Side-chain swaps in a nanobody modelled against a DUF2917 domain

The starting design was a 125-residue nanobody that lay against the β-strands of a DUF2917 domain-containing protein from an unclassified Roseateles. All structures and binding changes described here were computational predictions rather than observations.

Target sequence: MNTASIDAQELALPRRGPVQHLDCEAGAAAELLVLEGRVWLTREGWLDDHFLAAGERWTVAGPARLHVSADGGDAALLALRRRSG

Starting sequence: EVQLVESGGGLVQPGGSLRLSCAASGVTSRKNAWGWFRQAPGKGREFVATHTYLDGGPRTNYADSVKGRFTISRDNAGNSVYLQMNSLRAEDTAVYYCLFLERLDPVLGRVKEYWGQGTQVTVSS

A model of the two together, with the target as the first chain:
């Protein structure tokens, strides 16, 4: 029996691409894992900027709206995992 | 259903080499993402290396602590990933985990995330 799989979403952030939005509903959580490149991340309504490099994780409890884009002049790739409850 | 099988860990002296393997069975897509992470006792899981595809081509990334010593690669069929570890040091001692992201729907970005059971690497005299 393999290790249990986790449903997730892969999100490619193009070089110089638009800021993309990720929503996390109340009662849920989201975890981001950066696979390639560097990601600039902010949370709507909050002043903190977060810069994530390959291998780094970031987690938030909903409700939240996140803004993500590639940072550093190259494309980025991340995996997004959501959990209800 | 994908199943991951990790192998290649063991006990090795400082300066030695090991090659870790992770094989995925049941894979239907060729441009999946792979990674190696490690966890030493009392520490969090640490990034080691990734092999991904972005902008139409393969990409590799390494943690600074392993650059020049470790090489991630995969076989031509895309069913296995390897970590060649050279010039091993005591601080490389950890359980090494294979990460596999199987791409299910490239339009929606839907993937399944798999982690291996881990293989122990011990670098000691």
């Amino acid at each position: 029996m393999n290790t249990a799989s986790i449903d997730a979403q892969e999100l490619a952030l193009p070089r110089r691409g638009p800021v993309q939005h990720l929503d996390c509903e109340a009662g849920a959580a989201a975890e981001l894992l950066v696979l390639e490149g560097r990601v600039w991340l902010t949370r709507e309504g909050w002043l903190d900027d977060h810069f994530l490099a390959a291998g780094e994780r970031w987690t938030v409890a909903g409700p939240a709206r996140l803004h993500v884009s590639a940072d550093g002049g190259d494309a980025a790739l991340l995996a997004l995992r959501r959990r209800s409850g | 259903e994908v199943q991951l099988v990790e192998s290649g860990g063991g006990l090795v002296q400082p300066g030695g080499s090991l090659r870790l393997s992770c094989a995925a069975s049941g894979v239907t897509s060729r441009k999946n993402a792979w990674g190696w992470f490690r966890q030493a006792p009392g520490k969090g899981r640490e990034f080691v290396a990734t092999h991904t595809y972005l902008d139409g081509g393969p990409r590799t990334n390494y943690a600074d602590s392993v650059k020049g010593r470790f090489t991630i690669s995969r076989d031509n069929a895309g069913n296995s990933v390897y970590l060649q570890m050279n010039s091993l040091r005591a601080e490389d001692t950890a359980v090494y985990y294979c990460l596999f992201l199987e791409r299910l729907d490239p339009v929606l970005g839907r993937v399944k995330e798999y982690w291996g059971q881990g293989t122990q690497v011990t670098v000691s005299s």

Residues were numbered sequentially along each chain, not by an antibody scheme. The binder's CDR3 ran alongside the target's N-terminal strand, making backbone hydrogen bonds to Ile6, Ala8 and Glu10. CDR2 covered the target's Leu35, Glu36 and Asp74 to Leu77, while framework phenylalanines rested on its Leu33, Ala54 and Gly55. Each mutant was built on the best design so far, called the current lead. Below, swapped residues are always the binder's, and the partners they touched are the target's.

The first mutant had phenylalanine in place of Arg59, a CDR2 residue that formed salt bridges with Glu36 and Asp74. With this swap, the target was predicted to be engaged far worse than by the starting design. No reliable pose emerged, probably because an uncharged ring could not pair with those carboxylates.

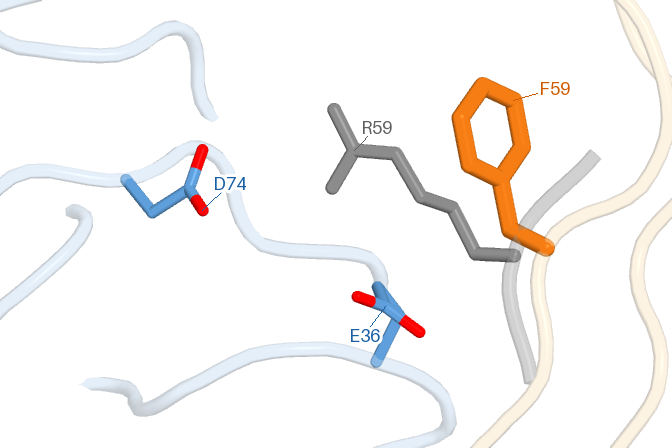
Phenylalanine in place of Arg59, overlaid on the earlier pose near Glu36 and Asp74, with the old side chain gray, the new one orange and target residues blue. Dashes in these pictures mark polar contacts in a single prediction; the text counts only contacts that most of the models share.

The next had alanine in place of Gly109, a CDR3 residue whose backbone hydrogen-bonded to that of Glu10. The modelled interaction was essentially undisturbed. Alanine kept the bond, which needs no particular side chain, but with no clear gain the swap was not retained.

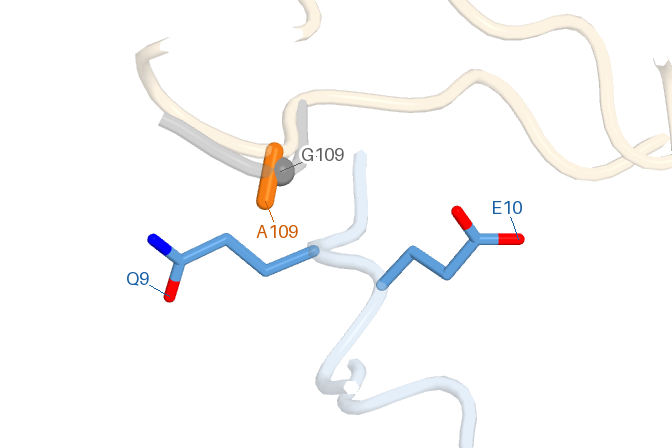
Alanine in place of Gly109, near the target's Gln9 and Glu10.

Another mutant combined glycine in place of Lys31, serine in place of Thr52, phenylalanine in place of Leu101 and lysine in place of Leu104. Thr52 in CDR2 had packed against Leu35 and Leu77, and Leu101 in CDR3 against Leu35; the others had no steady partner. For this variant, predicted binding strength shrank sharply. Its placement was uncertain, and no single swap could be blamed.

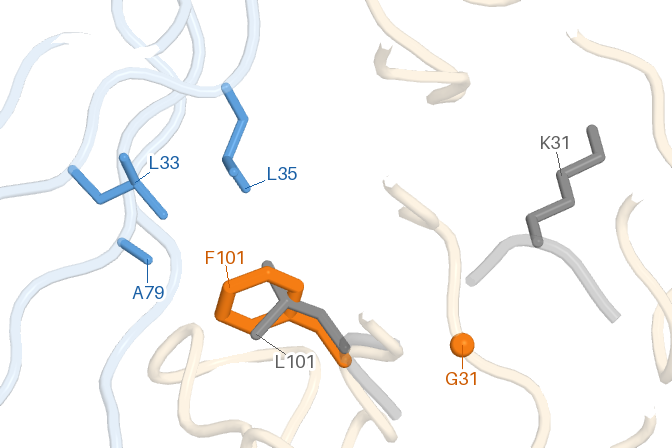
Phenylalanine in place of Leu101 and glycine in place of Lys31, with the target's Leu33, Leu35 and Ala79.

Valine in place of Thr52 and aspartate in place of Leu101, both at Leu35 contacts, came next with serine in place of Arg103 and threonine in place of Arg110. In CDR3, Arg103 had formed a salt bridge with Glu10, and Arg110 had grazed Ala8. The swaps made predicted binding far weaker, leaving no dependable pose. A carboxylate against leucine and a missing salt bridge were both plausible causes.

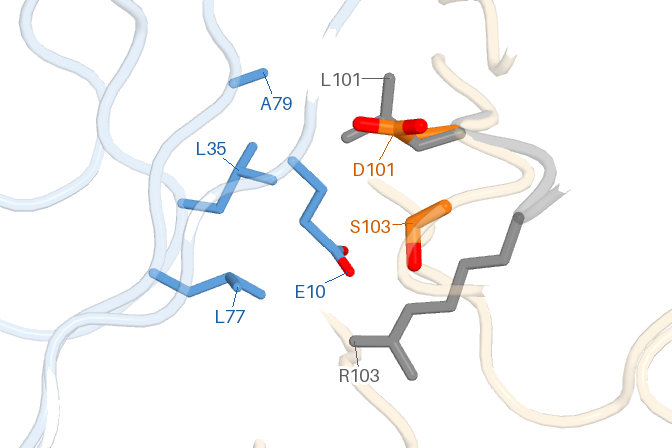
Aspartate in place of Leu101 and serine in place of Arg103, overlaid on the earlier pose near the target's Glu10, Leu35, Leu77 and Ala79.

Tyrosine in place of Arg59 was then joined by asparagine in place of Gly109 and aspartate in place of Glu113. Arg59 had paired with the acidic patch, and the other two with the backbone at Glu10 and Ile6. Relative to the current lead, this was predicted to be a much poorer binder. It could not be placed reliably, and losing the arginine may have been enough, as in the first mutant.

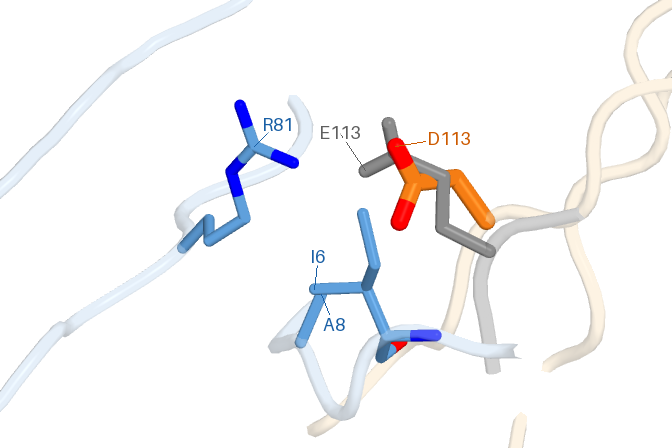
Aspartate in place of Glu113, overlaid on the earlier pose near the target's Ile6, Ala8 and Arg81.

The following mutant had valine in place of each of Leu54, Arg59 and Arg110, and isoleucine in place of Leu99. Leu54 in CDR2 had lain against Glu36 and Ala75 to Leu77, near Arg59's salt bridges, while Leu99 had brushed Leu33 and Leu35, and Arg110 had brushed Ala8. With these swaps, the target was engaged far worse in the model. No convincing pose formed, again consistent with a need for Arg59.

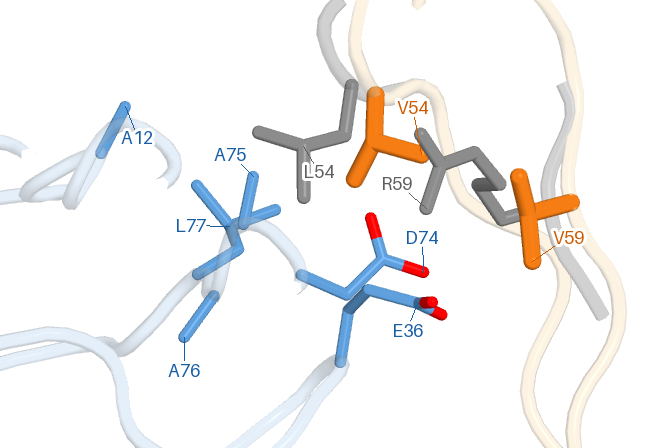
Valine in place of Leu54 and of Arg59, overlaid on the earlier pose near the target's Glu36 and Asp74 to Leu77.

Next came lysine in place of Arg103, the salt-bridge partner of Glu10. Due to this swap, the predicted interaction was reinforced, and the mutant became the current lead. Lysine kept the bridge. Its slimmer tip may have fitted more easily, though the contacts did not explain the gain.

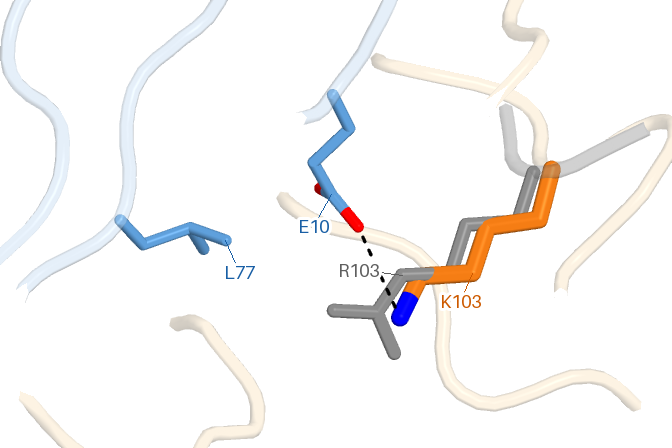
Lysine in place of Arg103, with the target's Glu10 and Leu77.

Methionine in place of Asp55 changed a CDR2 residue that sat close to the like-charged Asp74. For this variant, computed binding strength shrank. Methionine removed the apparent repulsion and touched Pro14, so the contacts left the loss unexplained.

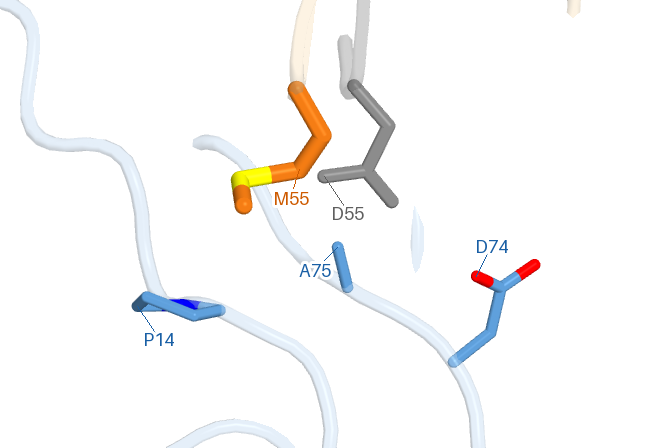
Methionine in place of Asp55, with the target's Pro14, Asp74 and Ala75.

Lysine in place of Leu101, serine in place of Gly109 and alanine in place of Val111 were tried together. Leu101 had touched Leu35, Gly109 had bonded to Glu10, and Val111 in CDR3 had paired with the backbone of Ala8 while packing on Ala8 and Gln9. The combination made predicted binding much weaker. The pose was indeterminate; a charge beside Leu35 or reduced packing along the strand could have contributed.

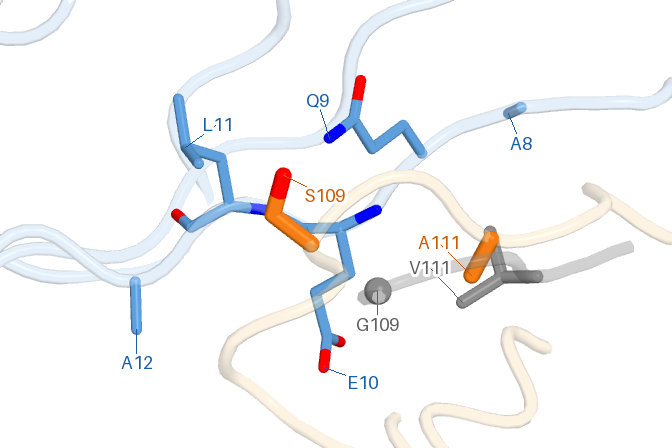
Serine in place of Gly109 and alanine in place of Val111, overlaid on the earlier pose along the target's Ala8 to Ala12.

Another mutant had isoleucine in place of Thr50, a CDR2 residue hydrogen-bonded to the backbone of Leu35. Relative to the current lead, it was a far poorer binder in the prediction. No trustworthy pose remained. Isoleucine is bulkier and lacks a hydroxyl, so it presumably left that backbone group without a partner.

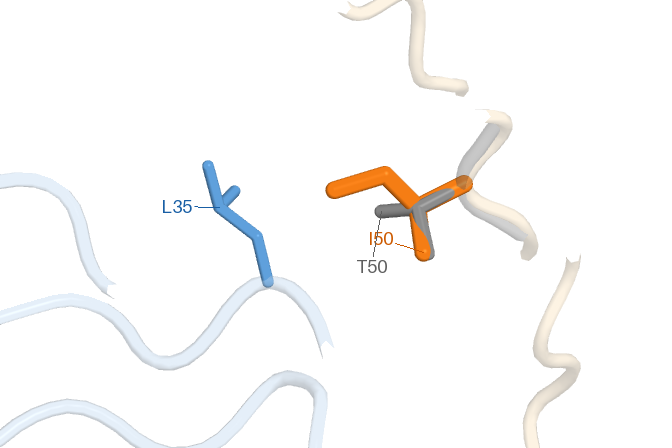
Isoleucine in place of Thr50, overlaid on the earlier pose beside the target's Leu35.

Serine in place of Thr50 was then combined with threonine in place of Arg110, leucine in place of Val111 and arginine in place of Tyr114. The old residues had met, respectively, the Leu35 backbone, Ala8 faintly, Ala8 and Gln9, and Thr3 and Ser5. With these swaps, the target was predicted to be engaged far worse. The binder found no settled position even with a hydroxyl kept at position 50, and the cause could not be isolated.

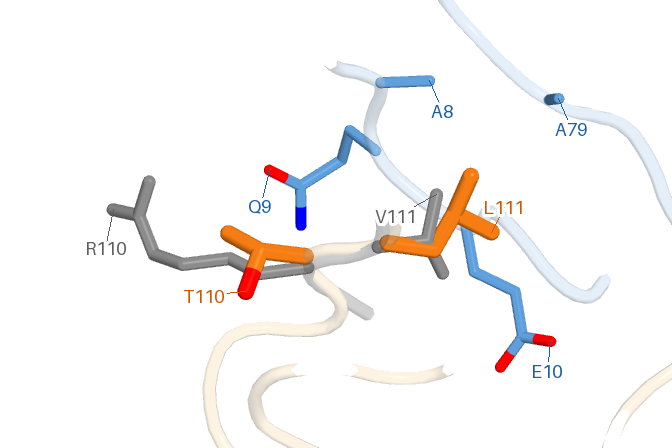
Leucine in place of Val111 and threonine in place of Arg110, with the target's Ala8 to Glu10 and Ala79.

The next mutant carried isoleucine in place of Leu54, asparagine in place of Lys112 and tryptophan in place of Tyr114. Leu54 had covered Glu36 and Ala75 to Leu77, Lys112 had formed a salt bridge with Asp7, and Tyr114 had rested on Thr3 and Ser5. Due to these swaps, the modelled interaction was severely undermined. No credible pose emerged, with the loss of Asp7's charged partner one possible reason.

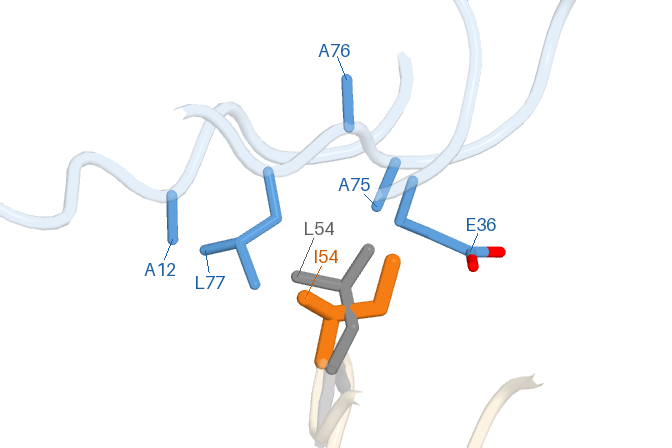
Isoleucine in place of Leu54, with the target's Glu36 and Ala75 to Leu77.

Leucine in place of Val111, the residue lying on Ala8 and Gln9, was then examined alone. For this variant, predicted binding strength shrank. Leucine kept the backbone bond and reached Glu10, but the binder's Arg59 lost its bridge to Asp74. The altered shape may have shifted the binder at the expense of CDR2.

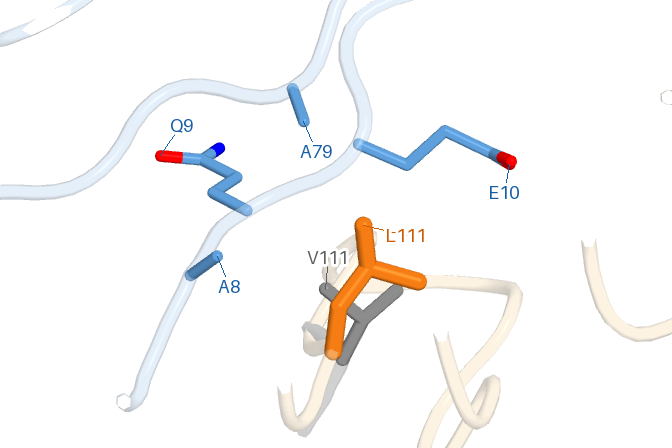
Leucine in place of Val111, with the target's Ala8, Gln9, Glu10 and Ala79.

Proline in place of Ala33 in CDR1 came with isoleucine in place of Tyr53 and phenylalanine in place of Leu101. Ala33 had grazed Glu10 and Leu35, Tyr53 had grazed Leu77, and Leu101 had packed on Leu35. Together they made predicted binding stronger, and all were carried into the current lead. Proline now pressed on Leu35 and phenylalanine spanned Leu35 and Ala79, although isoleucine had no steady partner and the binder's Leu54 left Leu77. Fuller coverage of this hydrophobic patch was a likely reason, but no swap could be credited alone.

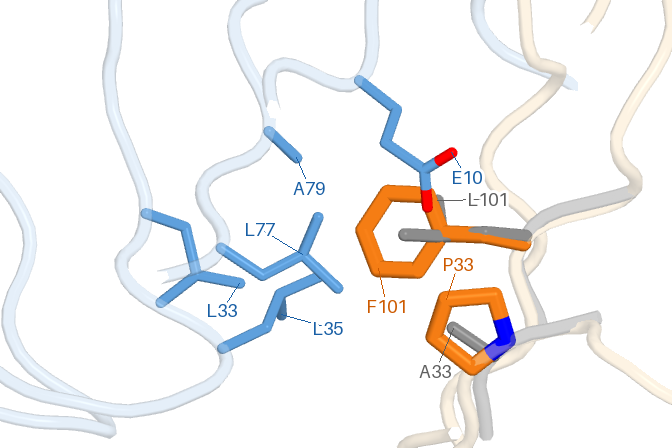
Phenylalanine in place of Leu101 and proline in place of Ala33, with the target's Leu33, Leu35, Leu77 and Ala79.

Asparagine in place of Thr52 altered a residue now packed against Leu35, Glu36 and Leu77. Relative to the current lead, the mutant was a roughly equivalent binder in the model and was not kept. Asparagine hydrogen-bonded to Glu36 and the Leu35 backbone but left Leu77, and the binder's Leu54 slipped off Ala75 and Ala76. Polar gains seemed to offset packing losses.

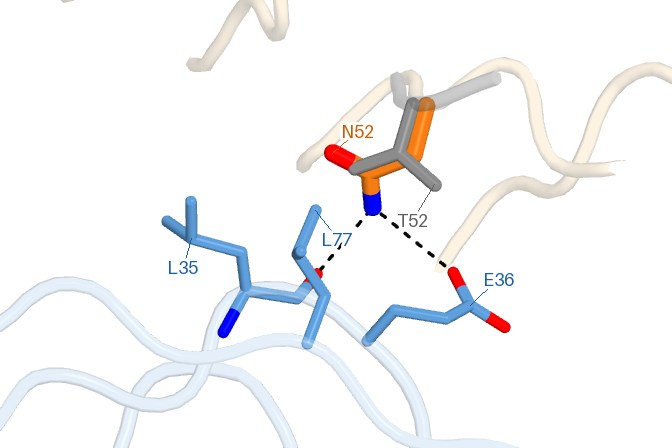
Asparagine in place of Thr52, with the target's Leu35, Glu36 and Leu77.

Another mutant had phenylalanine in place of Ser29, leucine in place of Phe101 and methionine in place of Val111. Ser29 had no steady partner, Phe101 had covered Leu35 and Ala79, and Val111 had lain on Ala8 and Gln9. With these swaps, the target was engaged worse in the prediction. Leucine kept the same partners and methionine traded Gln9 for Glu10 and Ala79, but the bridge from Arg59 to Asp74 disappeared. That loss or the smaller residue at 101 may have been responsible.

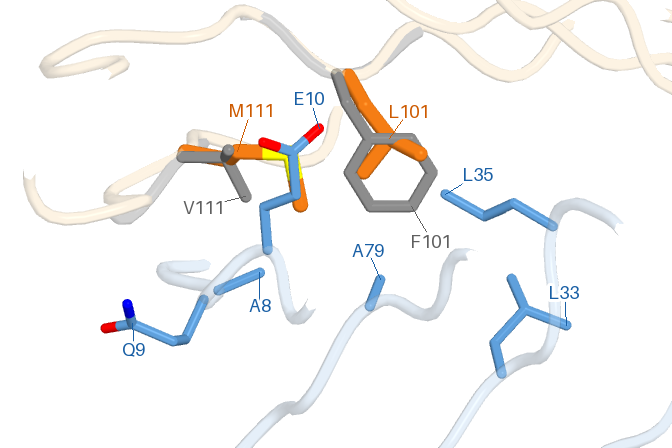
Methionine in place of Val111 and leucine in place of Phe101, with the target's Ala8 to Glu10, Leu35 and Ala79.

Valine in place of Thr52, amid Leu35, Glu36 and Leu77, was next tried by itself. Due to this swap, the computed interaction was reinforced, giving a new current lead. The partners were unchanged, but a methyl probably suited the flanking leucines better than a hydroxyl. This suggested that its companions had caused the failure of the earlier Val52 mutant.

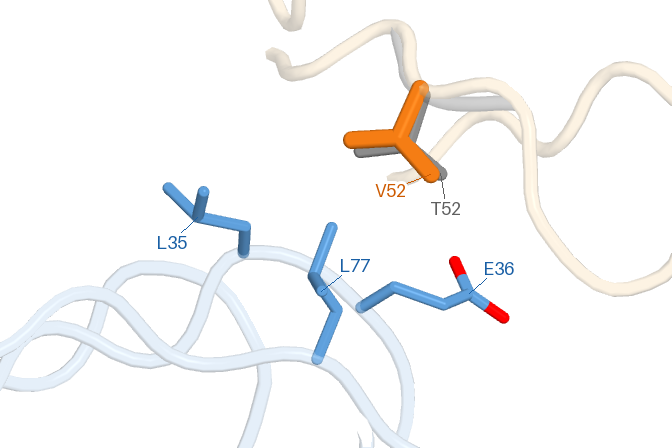
Valine in place of Thr52, with the target's Leu35, Glu36 and Leu77.

Asparagine in place of Pro33, serine in place of Leu54, tryptophan in place of Phe101 and proline in place of Arg110 followed. Pro33 had touched Leu35, Leu54 had covered Glu36, Ala75 and Ala76, Phe101 had spanned Leu35 and Ala79, and Arg110 had skimmed Ala8. For this variant, predicted binding strength fell steeply, with no secure pose. Polar residues at packing sites, an oversized ring or a proline within the paired strand could each have contributed.

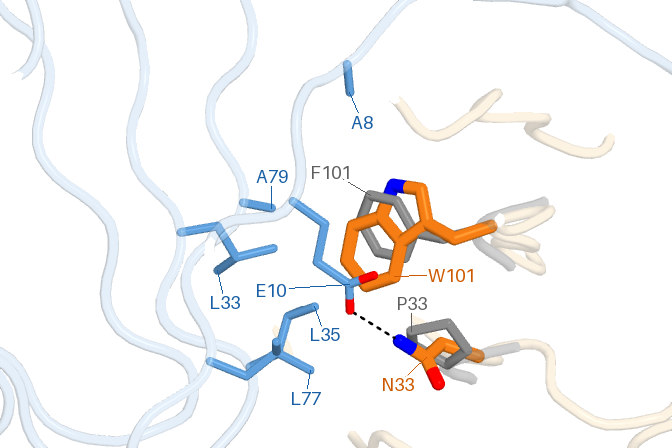
Tryptophan in place of Phe101 and asparagine in place of Pro33, with the target's Leu33, Leu35, Leu77 and Ala79.

Serine in place of Arg30, asparagine in place of Glu102 and lysine in place of Arg110 were combined with methionine in place of Val111. The first two positions had no steady partner, Arg110 had skimmed Ala8, and Val111 had packed on Ala8 and Gln9. The swaps made predicted binding stronger, and all were kept. Methionine held the backbone bond and extended to Glu10 and Ala79, while the binder's Phe101 gained Ala8. Methionine may have worked well beside Phe101, having fared worse in a mutant with leucine there, but its contribution was not isolated.

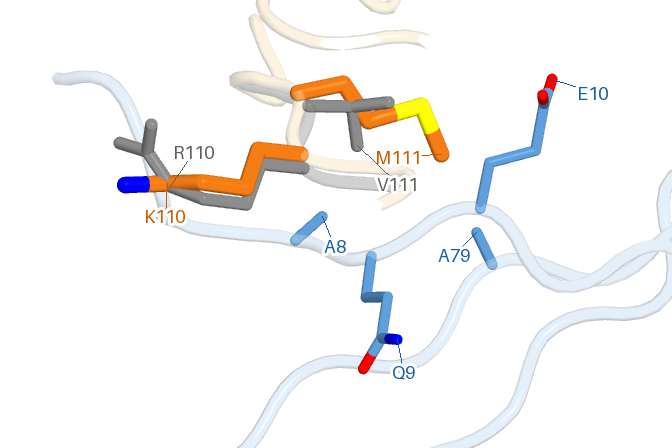
Methionine in place of Val111 and lysine in place of Arg110, with the target's Ala8 to Glu10 and Ala79.

This mutant was the best overall, with a confidently modelled interface and predicted binding far better than the starting design's. It carried Ser30, Pro33, Val52, Ile53, Phe101, Asn102, Lys103, Lys110 and Met111.

Final sequence: EVQLVESGGGLVQPGGSLRLSCAASGVTSSKNPWGWFRQAPGKGREFVATHVILDGGPRTNYADSVKGRFTISRDNAGNSVYLQMNSLRAEDTAVYYCLFFNKLDPVLGKMKEYWGQGTQVTVSS

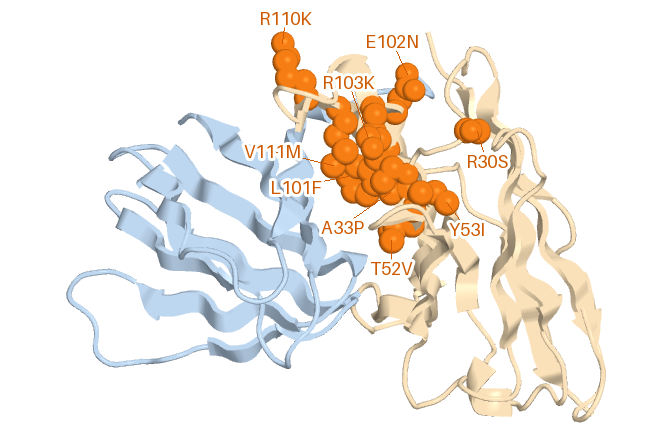
The final complex, with the target pale blue, the binder pale orange and side chains that differ from the start as orange spheres.

The predictions favored a binder that paired its CDR3 backbone with the target's Ile6, Ala8 and Glu10 and covered the hydrophobic surface of Leu35, Leu77 and Ala79. Valine at binder position 52 suited that surface, as, in combination, did Pro33, Phe101 and Met111, with Leu54 retained. Around it, the favored designs met the target's acidic residues with positive charges: Arg59 for Glu36 and Asp74, Lys103 for Glu10 and Lys112 for Asp7. They also kept Thr50's small hydroxyl-bearing side chain against the Leu35 backbone. The predictions argued against uncharged residues at 59, isoleucine at 50, methionine at 55, leucine at 111 and, less directly, a charge at 101. Added contacts were not favored where the bridge from Arg59 to Asp74 was lost with them.